The target was the ECF RNA polymerase sigma-E factor from Microbulbifer.

Target sequence: MDLRDQLFQQAITEYAEGISRIARSYVRTTAEHEDLLQEIWLGLWRALPSFRGDASLKTFVYRIAHNRCVTEIARRKPQHVGEEELMTLPDSQAGPDERLAEERKSERLLVAVKKLPLGLRQTLTLRLEGLSYTEISEVLGISESNIAVRLNRAKERLNICLSGGE

Starting minibinder sequence: QTAAERLARLLRDLVEDLKELIEKGDEDALPGSEFGRQIFQAVLNKLYRFLEIDPGNDKLREATEAFERGIEAKDARAIIRAAEAILSL

Predicted complex (target, then binder):
Amino acid sequence: MDLRDQLFQQAITEYAEGISRIARSYVRTTAEHEDLLQEIWLGLWRALPSFRGDASLKTFVYRIAHNRCVTEIARRKPQHVGEEELMTLPDSQAGPDERLAEERKSERLLVAVKKLPLGLRQTLTLRLEGLSYTEISEVLGISESNIAVRLNRAKERLNICLSGGE
Amino acid sequence: QTAAERLARLLRDLVEDLKELIEKGDEDALPGSEFGRQIFQAVLNKLYRFLEIDPGNDKLREATEAFERGIEAKDARAIIRAAEAILSL
Repeated sequence: MDLRDQLFQQAITEYAEGISRIARSYVRTTAEHEDLLQEIWLGLWRALPSFRGDASLKTFVYRIAHNRCVTEIARRKPQHVGEEELMTLPDSQAGPDERLAEERKSERLLVAVKKLPLGLRQTLTLRLEGLSYTEISEVLGISESNIAVRLNRAKERLNICLSGGE
Repeated sequence: QTAAERLARLLRDLVEDLKELIEKGDEDALPGSEFGRQIFQAVLNKLYRFLEIDPGNDKLREATEAFERGIEAKDARAIIRAAEAILSL
């Protein structure tokens, strides 16, 4: 399985950090995050023999991650995720410094992203990881004009949420 | 969803994948890979955490030890049998 192993390692090297960040927006706890990532990687490993190069490896990998995140949300029981999830997020960083301050800003963004409606969150998180409109269209199966509308709406909601905290 | 439900879901996925590999004549692809080693070890670690909470669960312990032996032997069929035993609990 030389080709599968090579593609899998390339995907990990290039995209694991971005996929990890996206997956964090779909889970409540560190344990759930780790479990979702394991499901994503297994899904990728299983799907790689089907990769024909019609789309880029990047798009292929992000599509697998997206599909697993959709499944994760569909399996979750309805609950008041916002308030309880906020209270369960890690905030045990000790002592202030610039690196810790940047981590707290990133956690505030994560909290705001988790408040977005699903379609807006899906589109925004891919854009934040540097995917082009064309790539996002390939991952989500929606038009570029729809992507533009979603991103505008997501930015508006984030501005409201984060300006209250700024 | 509980941690037990998430683990069961991963185990079912692994069983299905291993069965498909066996049918394709490629049964060592996952157990023999570095990725396979990592994902099976993650499952094993979670199983031992459950045994710490429920140390008297002899059926789970027996199945977990069988799972560990299957991983060490890179034996897809042994891994499947142990995983199915775990799932039946």

All structures and effects on binding described here were computed, and should be read as presumably reasonable estimates, not as measurements.

When p.Arg9Asn was introduced, predicted binding held about steady. Arg9, in the binder's first helix, had formed salt bridges with target Glu39 and Glu72 while lying against the like-charged Arg75, whereas Asn9 made no lasting contact. Elsewhere, binder Arg49 gained a salt bridge to target Glu34, and binder Ala29 lost touch with target Trp45. The lost attraction may have been offset by the new pairing and the relief of repulsion. The starting design remained the incumbent, the best so far.

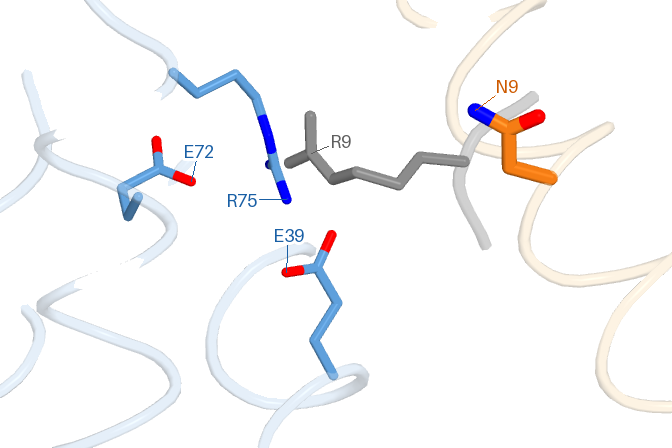
The p.Arg9Asn edit, with the old side chain in gray, the new one in orange, and target Glu39, Glu72 and Arg75 in blue. These views use one predicted model apiece and draw its polar contacts as dashes; the description keeps to bonds found in a majority of the models.

The edit p.Arg6Thr yielded a design predicted to grip the target far less firmly than the incumbent. Binder Arg6, in the first helix, had rested against target Glu32 and Asp35, forming a salt bridge with the latter. With threonine, the binder could not be placed reliably. A short, neutral side chain presumably lacked the reach and charge to engage this acidic patch.

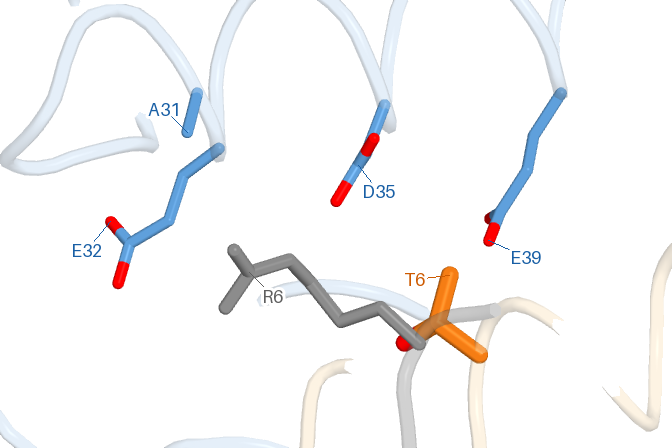
The p.Arg6Thr edit beside target Ala31, Glu32, Asp35 and Glu39.

Modelled binding after p.Asp13Met was much stronger. Asp13, in the binder's first helix, had only grazed target Leu42, whereas methionine settled against both Leu42 and Glu39. Binder Ile39 also gained contact with target Gln38. A flexible, nonpolar side chain probably covered the leucine better, while removing a negative charge from the vicinity of the glutamate. This design became the incumbent.

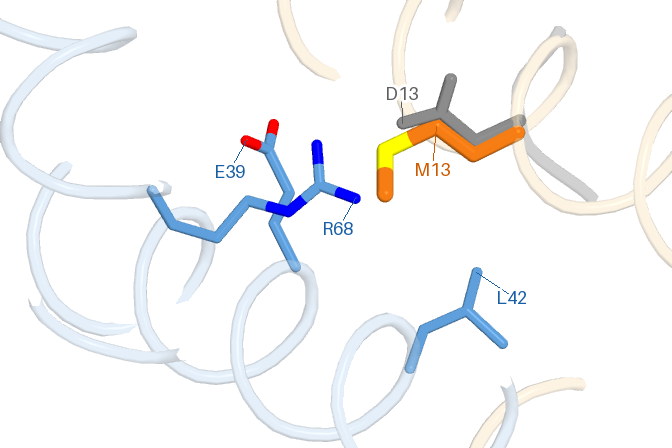
The p.Asp13Met edit with target Glu39, Leu42 and Arg68.

For p.Ser33Phe, the computed verdict on binding was strongly unfavorable. Ser33 lay in the loop between the binder's second and third helices, just brushing target Asp5 and Trp45. The variant had no dependable bound arrangement. Such light contacts did not explain so large a loss, although the loop may have needed a small polar residue to hold its shape.

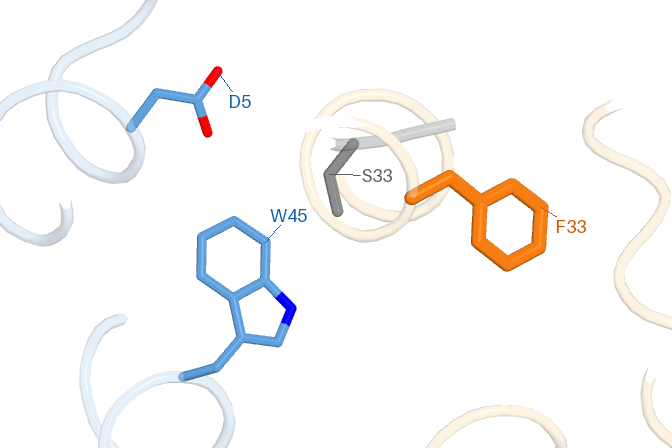
The p.Ser33Phe edit near target Asp5 and Trp45.

Introduced into the incumbent, p.Arg6Glu was a major setback for predicted binding. The arginine that had paired with target Asp35 and leaned on Glu32 was gone, and the binder's position became uncertain. Glutamate would be expected to repel these acidic residues. Since neutral threonine had also fared badly, however, losing the arginine was probably damaging in itself.

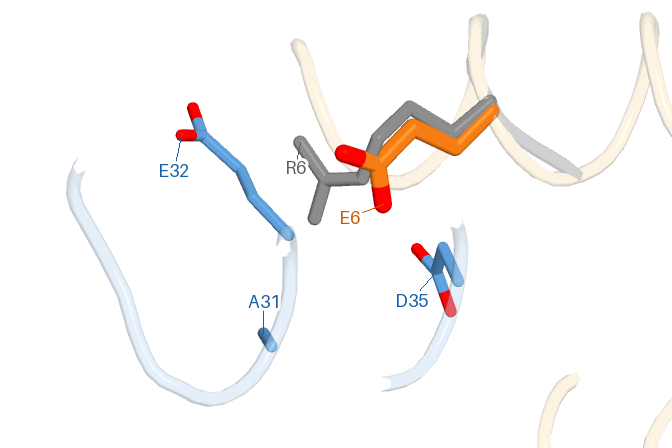
The p.Arg6Glu variant laid onto the earlier design's pose, with target Ala31, Glu32 and Asp35.

By the model's reckoning, the p.Gln38Asp design was a weaker binder than the incumbent. Neither side chain at this position in the binder's third helix made sustained contact with the target, but binder Gln1 lost its contact with target Arg75. The local contacts offered no explanation. Aspartate is less suited to helices than glutamine, so an indirect effect on the fold was possible.

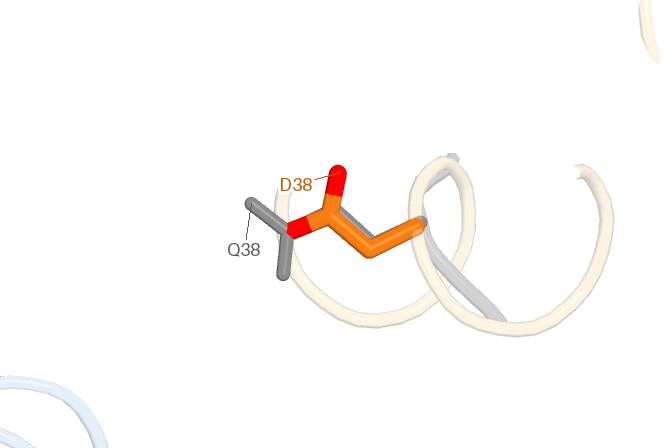
The p.Gln38Asp edit, with no target residue close enough to be drawn.

With p.Leu14His in place, the prediction was for much looser binding. Leu14, in the binder's first helix, had sat against target Leu42, and the histidine design could not be positioned with confidence. A rigid, polar ring was probably a poor substitute in a close fit between aliphatic side chains.

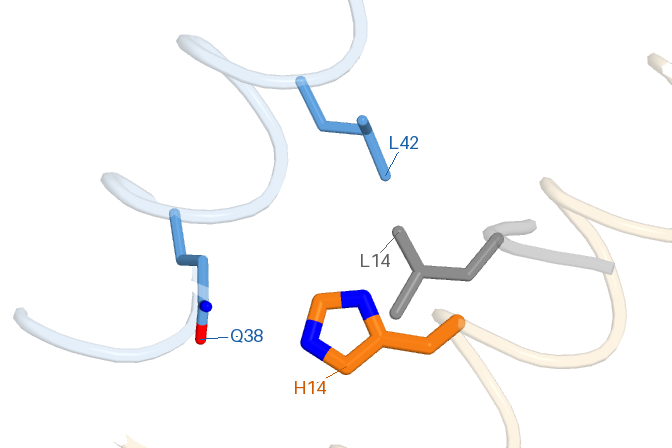
The p.Leu14His edit with target Gln38 and Leu42.

The edit p.Gln1Ser produced a design expected to hold the target more firmly than the incumbent. Gln1, at the binder's amino terminus, had lain against target Arg75, while serine only skimmed target Arg28, Glu32 and Glu72. Binder Asp17 also gained contact with target Trp45. Serine often caps the start of a helix and may have steadied the first one, though its faint contacts did not establish a cause. This design became the incumbent, retaining Met13.

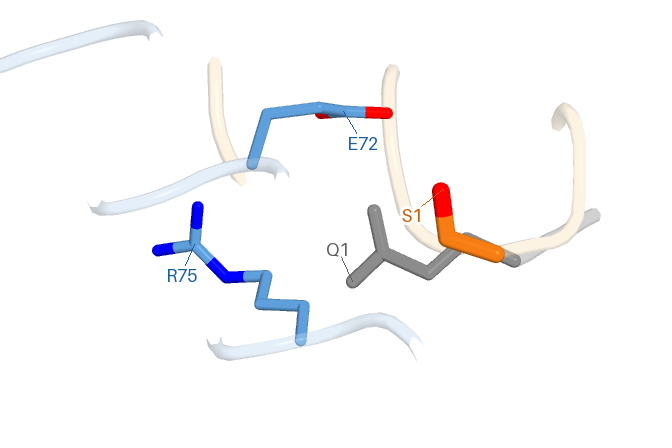
The p.Gln1Ser edit near target Glu72 and Arg75.

After p.Leu30Arg, computed binding was far weaker. Leu30, in the binder's second helix, had pressed against target Trp45, and no reliable complex emerged with arginine. The broad indole surface of tryptophan suits a nonpolar partner, and placing a strongly hydrated group there probably carried a cost.

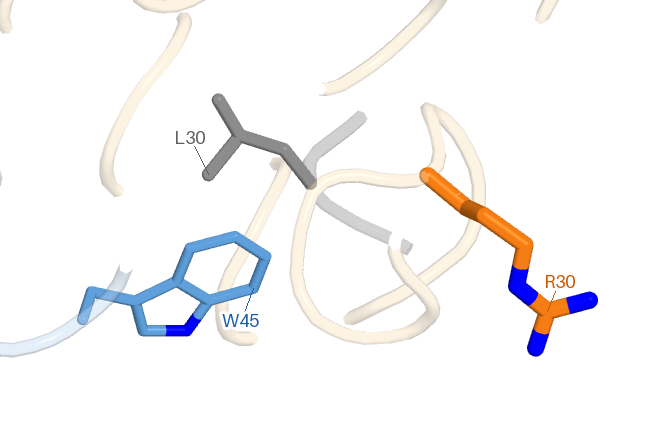
The p.Leu30Arg variant superimposed on the earlier design's pose, with target Trp45.

In the case of p.Ala29Gly, the predicted effect on binding was highly unfavorable. Ala29, also in the binder's second helix, had rested on target Trp45, which glycine scarcely reached. Binder Asp17 lost contact with the same tryptophan, and binder Arg9 came near the like-charged target Arg68. Removing the methyl group may have both uncovered part of the indole and loosened the helix.

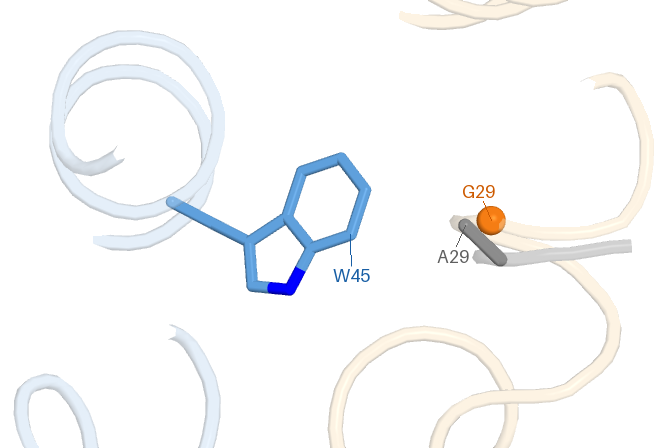
The p.Ala29Gly edit beside target Trp45.

Placed in the incumbent, p.Leu14Phe set modelled binding back severely. Where leucine had met target Leu42, phenylalanine left the binding geometry unresolved. Together with the histidine result, this suggested that hydrophobicity alone was insufficient at binder position 14, and that the site favored leucine's size and branched shape over a flat ring.

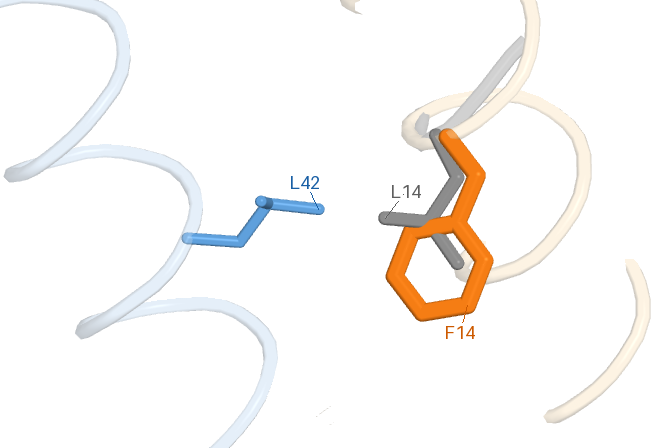
The p.Leu14Phe edit with target Leu42.

As computed, the p.Ser33Gly design was a much weaker binder than the incumbent. The binder's loop serine had made only glancing contact with target Trp45, yet the glycine design had no trustworthy placement. Removing the side chain had thus fared badly, as had enlarging it. This pointed to a role for serine in shaping the loop, which the target contacts could not confirm.

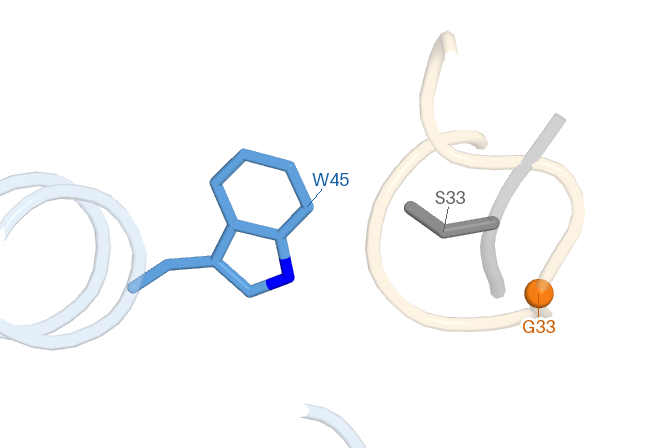
The p.Ser33Gly variant laid onto the earlier design's pose, with target Trp45.

On introduction of p.Asp17Val, predicted binding tightened. Asp17, in the binder's first helix, had touched target Trp45 and Arg46 and formed a salt bridge with the arginine. Valine gave up that bridge, stayed against both residues and also reached target Leu42. A small, uncharged side chain probably suited this largely nonpolar patch better than a carboxylate, which is costly to shield from water. This design became the incumbent, retaining Ser1 and Met13.

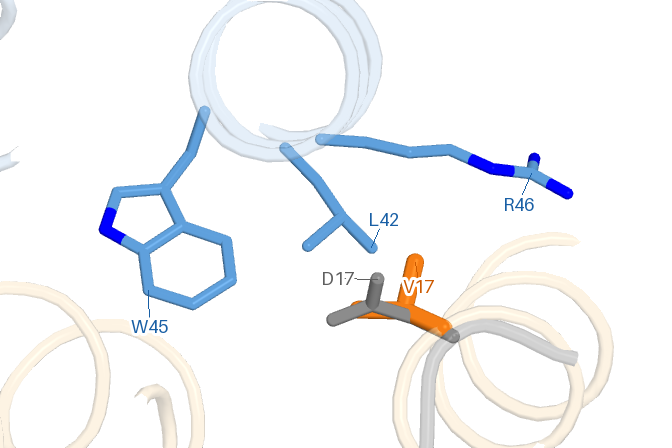
The p.Asp17Val edit with target Leu42, Trp45 and Arg46.

The edit p.Val17Ala gave a design predicted to grip the target about as firmly as the incumbent. Alanine kept the contact with target Arg46 but not those with Leu42 and Trp45, while binder Ile39 came against target Leu42. Valine's advantage over aspartate may therefore have owed more to removal of the charge than to added packing, although Ile39 could have compensated here. Val17 was retained.

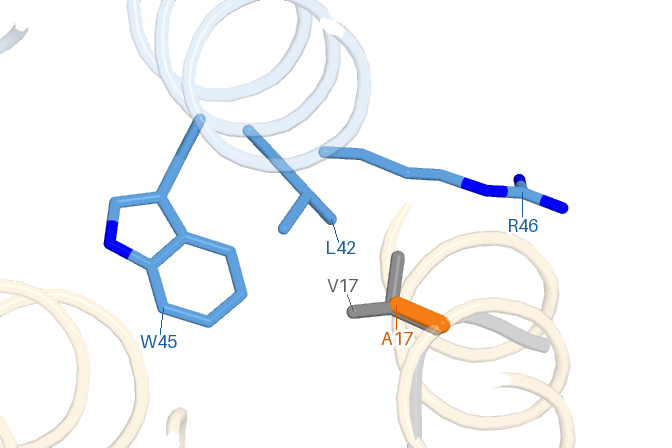
The p.Val17Ala edit with target Leu42, Trp45 and Arg46.

Binding after p.Leu30Gln was predicted to be much weaker. Glutamine did not maintain leucine's contact with target Trp45, and the binder shifted on the target. Binder Arg6 no longer lay against target Glu32, nor binder Arg9 and Met13 against target Glu39. As neutral glutamine and charged arginine had both fared poorly, a nonpolar contact at position 30 appeared to help seat the whole binder.

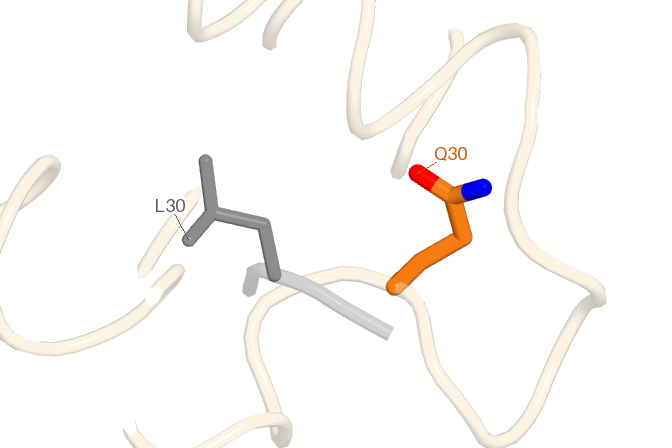
The p.Leu30Gln edit, with the old binder laid onto the new pose and no target residue near enough to be drawn.

For p.Ile71Val, the modelled verdict on binding was neutral. This position lay in the binder's fourth helix, where neither residue engaged the target persistently. Shortening a branched, nonpolar side chain by a carbon was apparently tolerated away from the interface. The incumbent was unchanged.

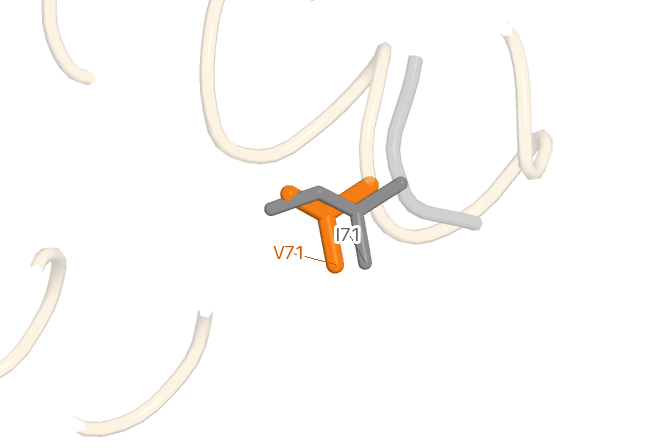
The p.Ile71Val edit, with no target residue within drawing range.

Introduced into this binder, p.Leu10Gln was a setback for predicted binding. Leu10, in the first helix, had nestled against target Gln38 and Glu39, whereas glutamine lay against target Asp35 instead. Binder Val17 lost contact with target Trp45, and binder Lys46 lost its hydrogen bond to target Gln38. Leucine probably fitted the aliphatic stems of its polar neighbors better than an amide could. The edit was not kept.

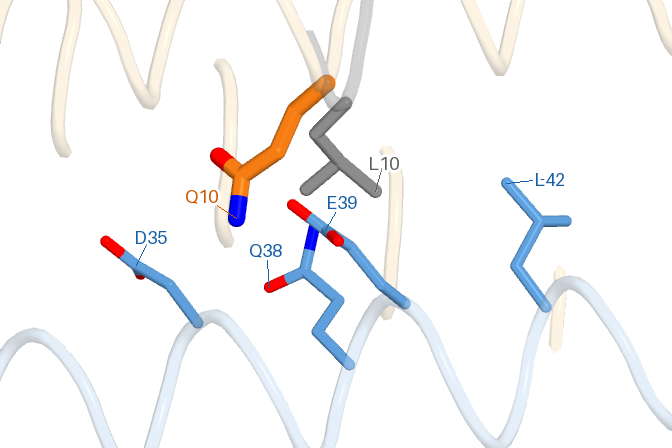
The p.Leu10Gln edit with target Asp35, Gln38, Glu39 and Leu42.

The highest-ranked design of the series carried p.Gln1Ser, p.Asp13Met and p.Asp17Val. It was predicted to bind far better than the starting design, and its interface was modelled with confidence.

Final sequence: STAAERLARLLRMLVEVLKELIEKGDEDALPGSEFGRQIFQAVLNKLYRFLEIDPGNDKLREATEAFERGIEAKDARAIIRAAEAILSL

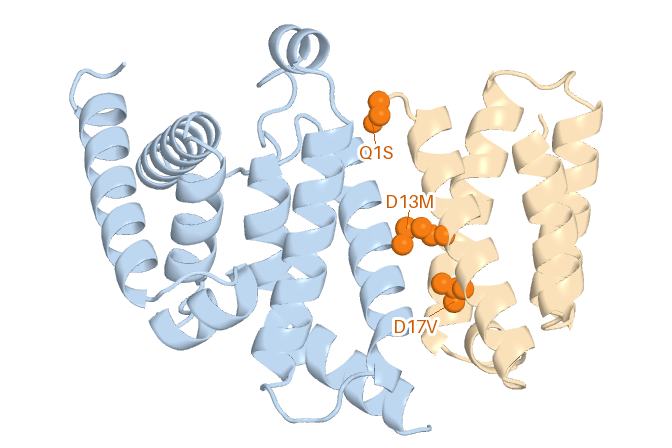
The final complex, with the target in pale blue, the binder in pale orange, and the side chains that differ from the start as orange spheres.

Overall, the predictions favored nonpolar coverage of target Leu42 and Trp45. On the binder, this meant leucine at position 14, methionine over aspartate at 13, valine or alanine at 17, alanine at 29 and leucine at 30, with Leu10 extending the packing to target Gln38 and Glu39. Binder Leu21 also met target Trp45, and binder Phe35 lay against target Phe8, Trp41, Leu42 and Trp45, although neither position was varied.

Around this core, the predictions favored arginine at binder position 6, facing target Glu32 and Asp35, and serine at positions 1 and 33, possibly for backbone shape. Not every salt bridge was needed, since those of binder Arg9 and Asp17 were given up without a net predicted loss. The pairings of binder Glu16 and Glu20 with target Arg46, and of binder Lys46 with target Asp35, were not tested. The changes to avoid, by these predictions, were loss of the arginine at binder position 6, polar side chains at 10 or 30, rings at 14 or 33, glycine at 29 or 33, and aspartate at 13, 17 or 38.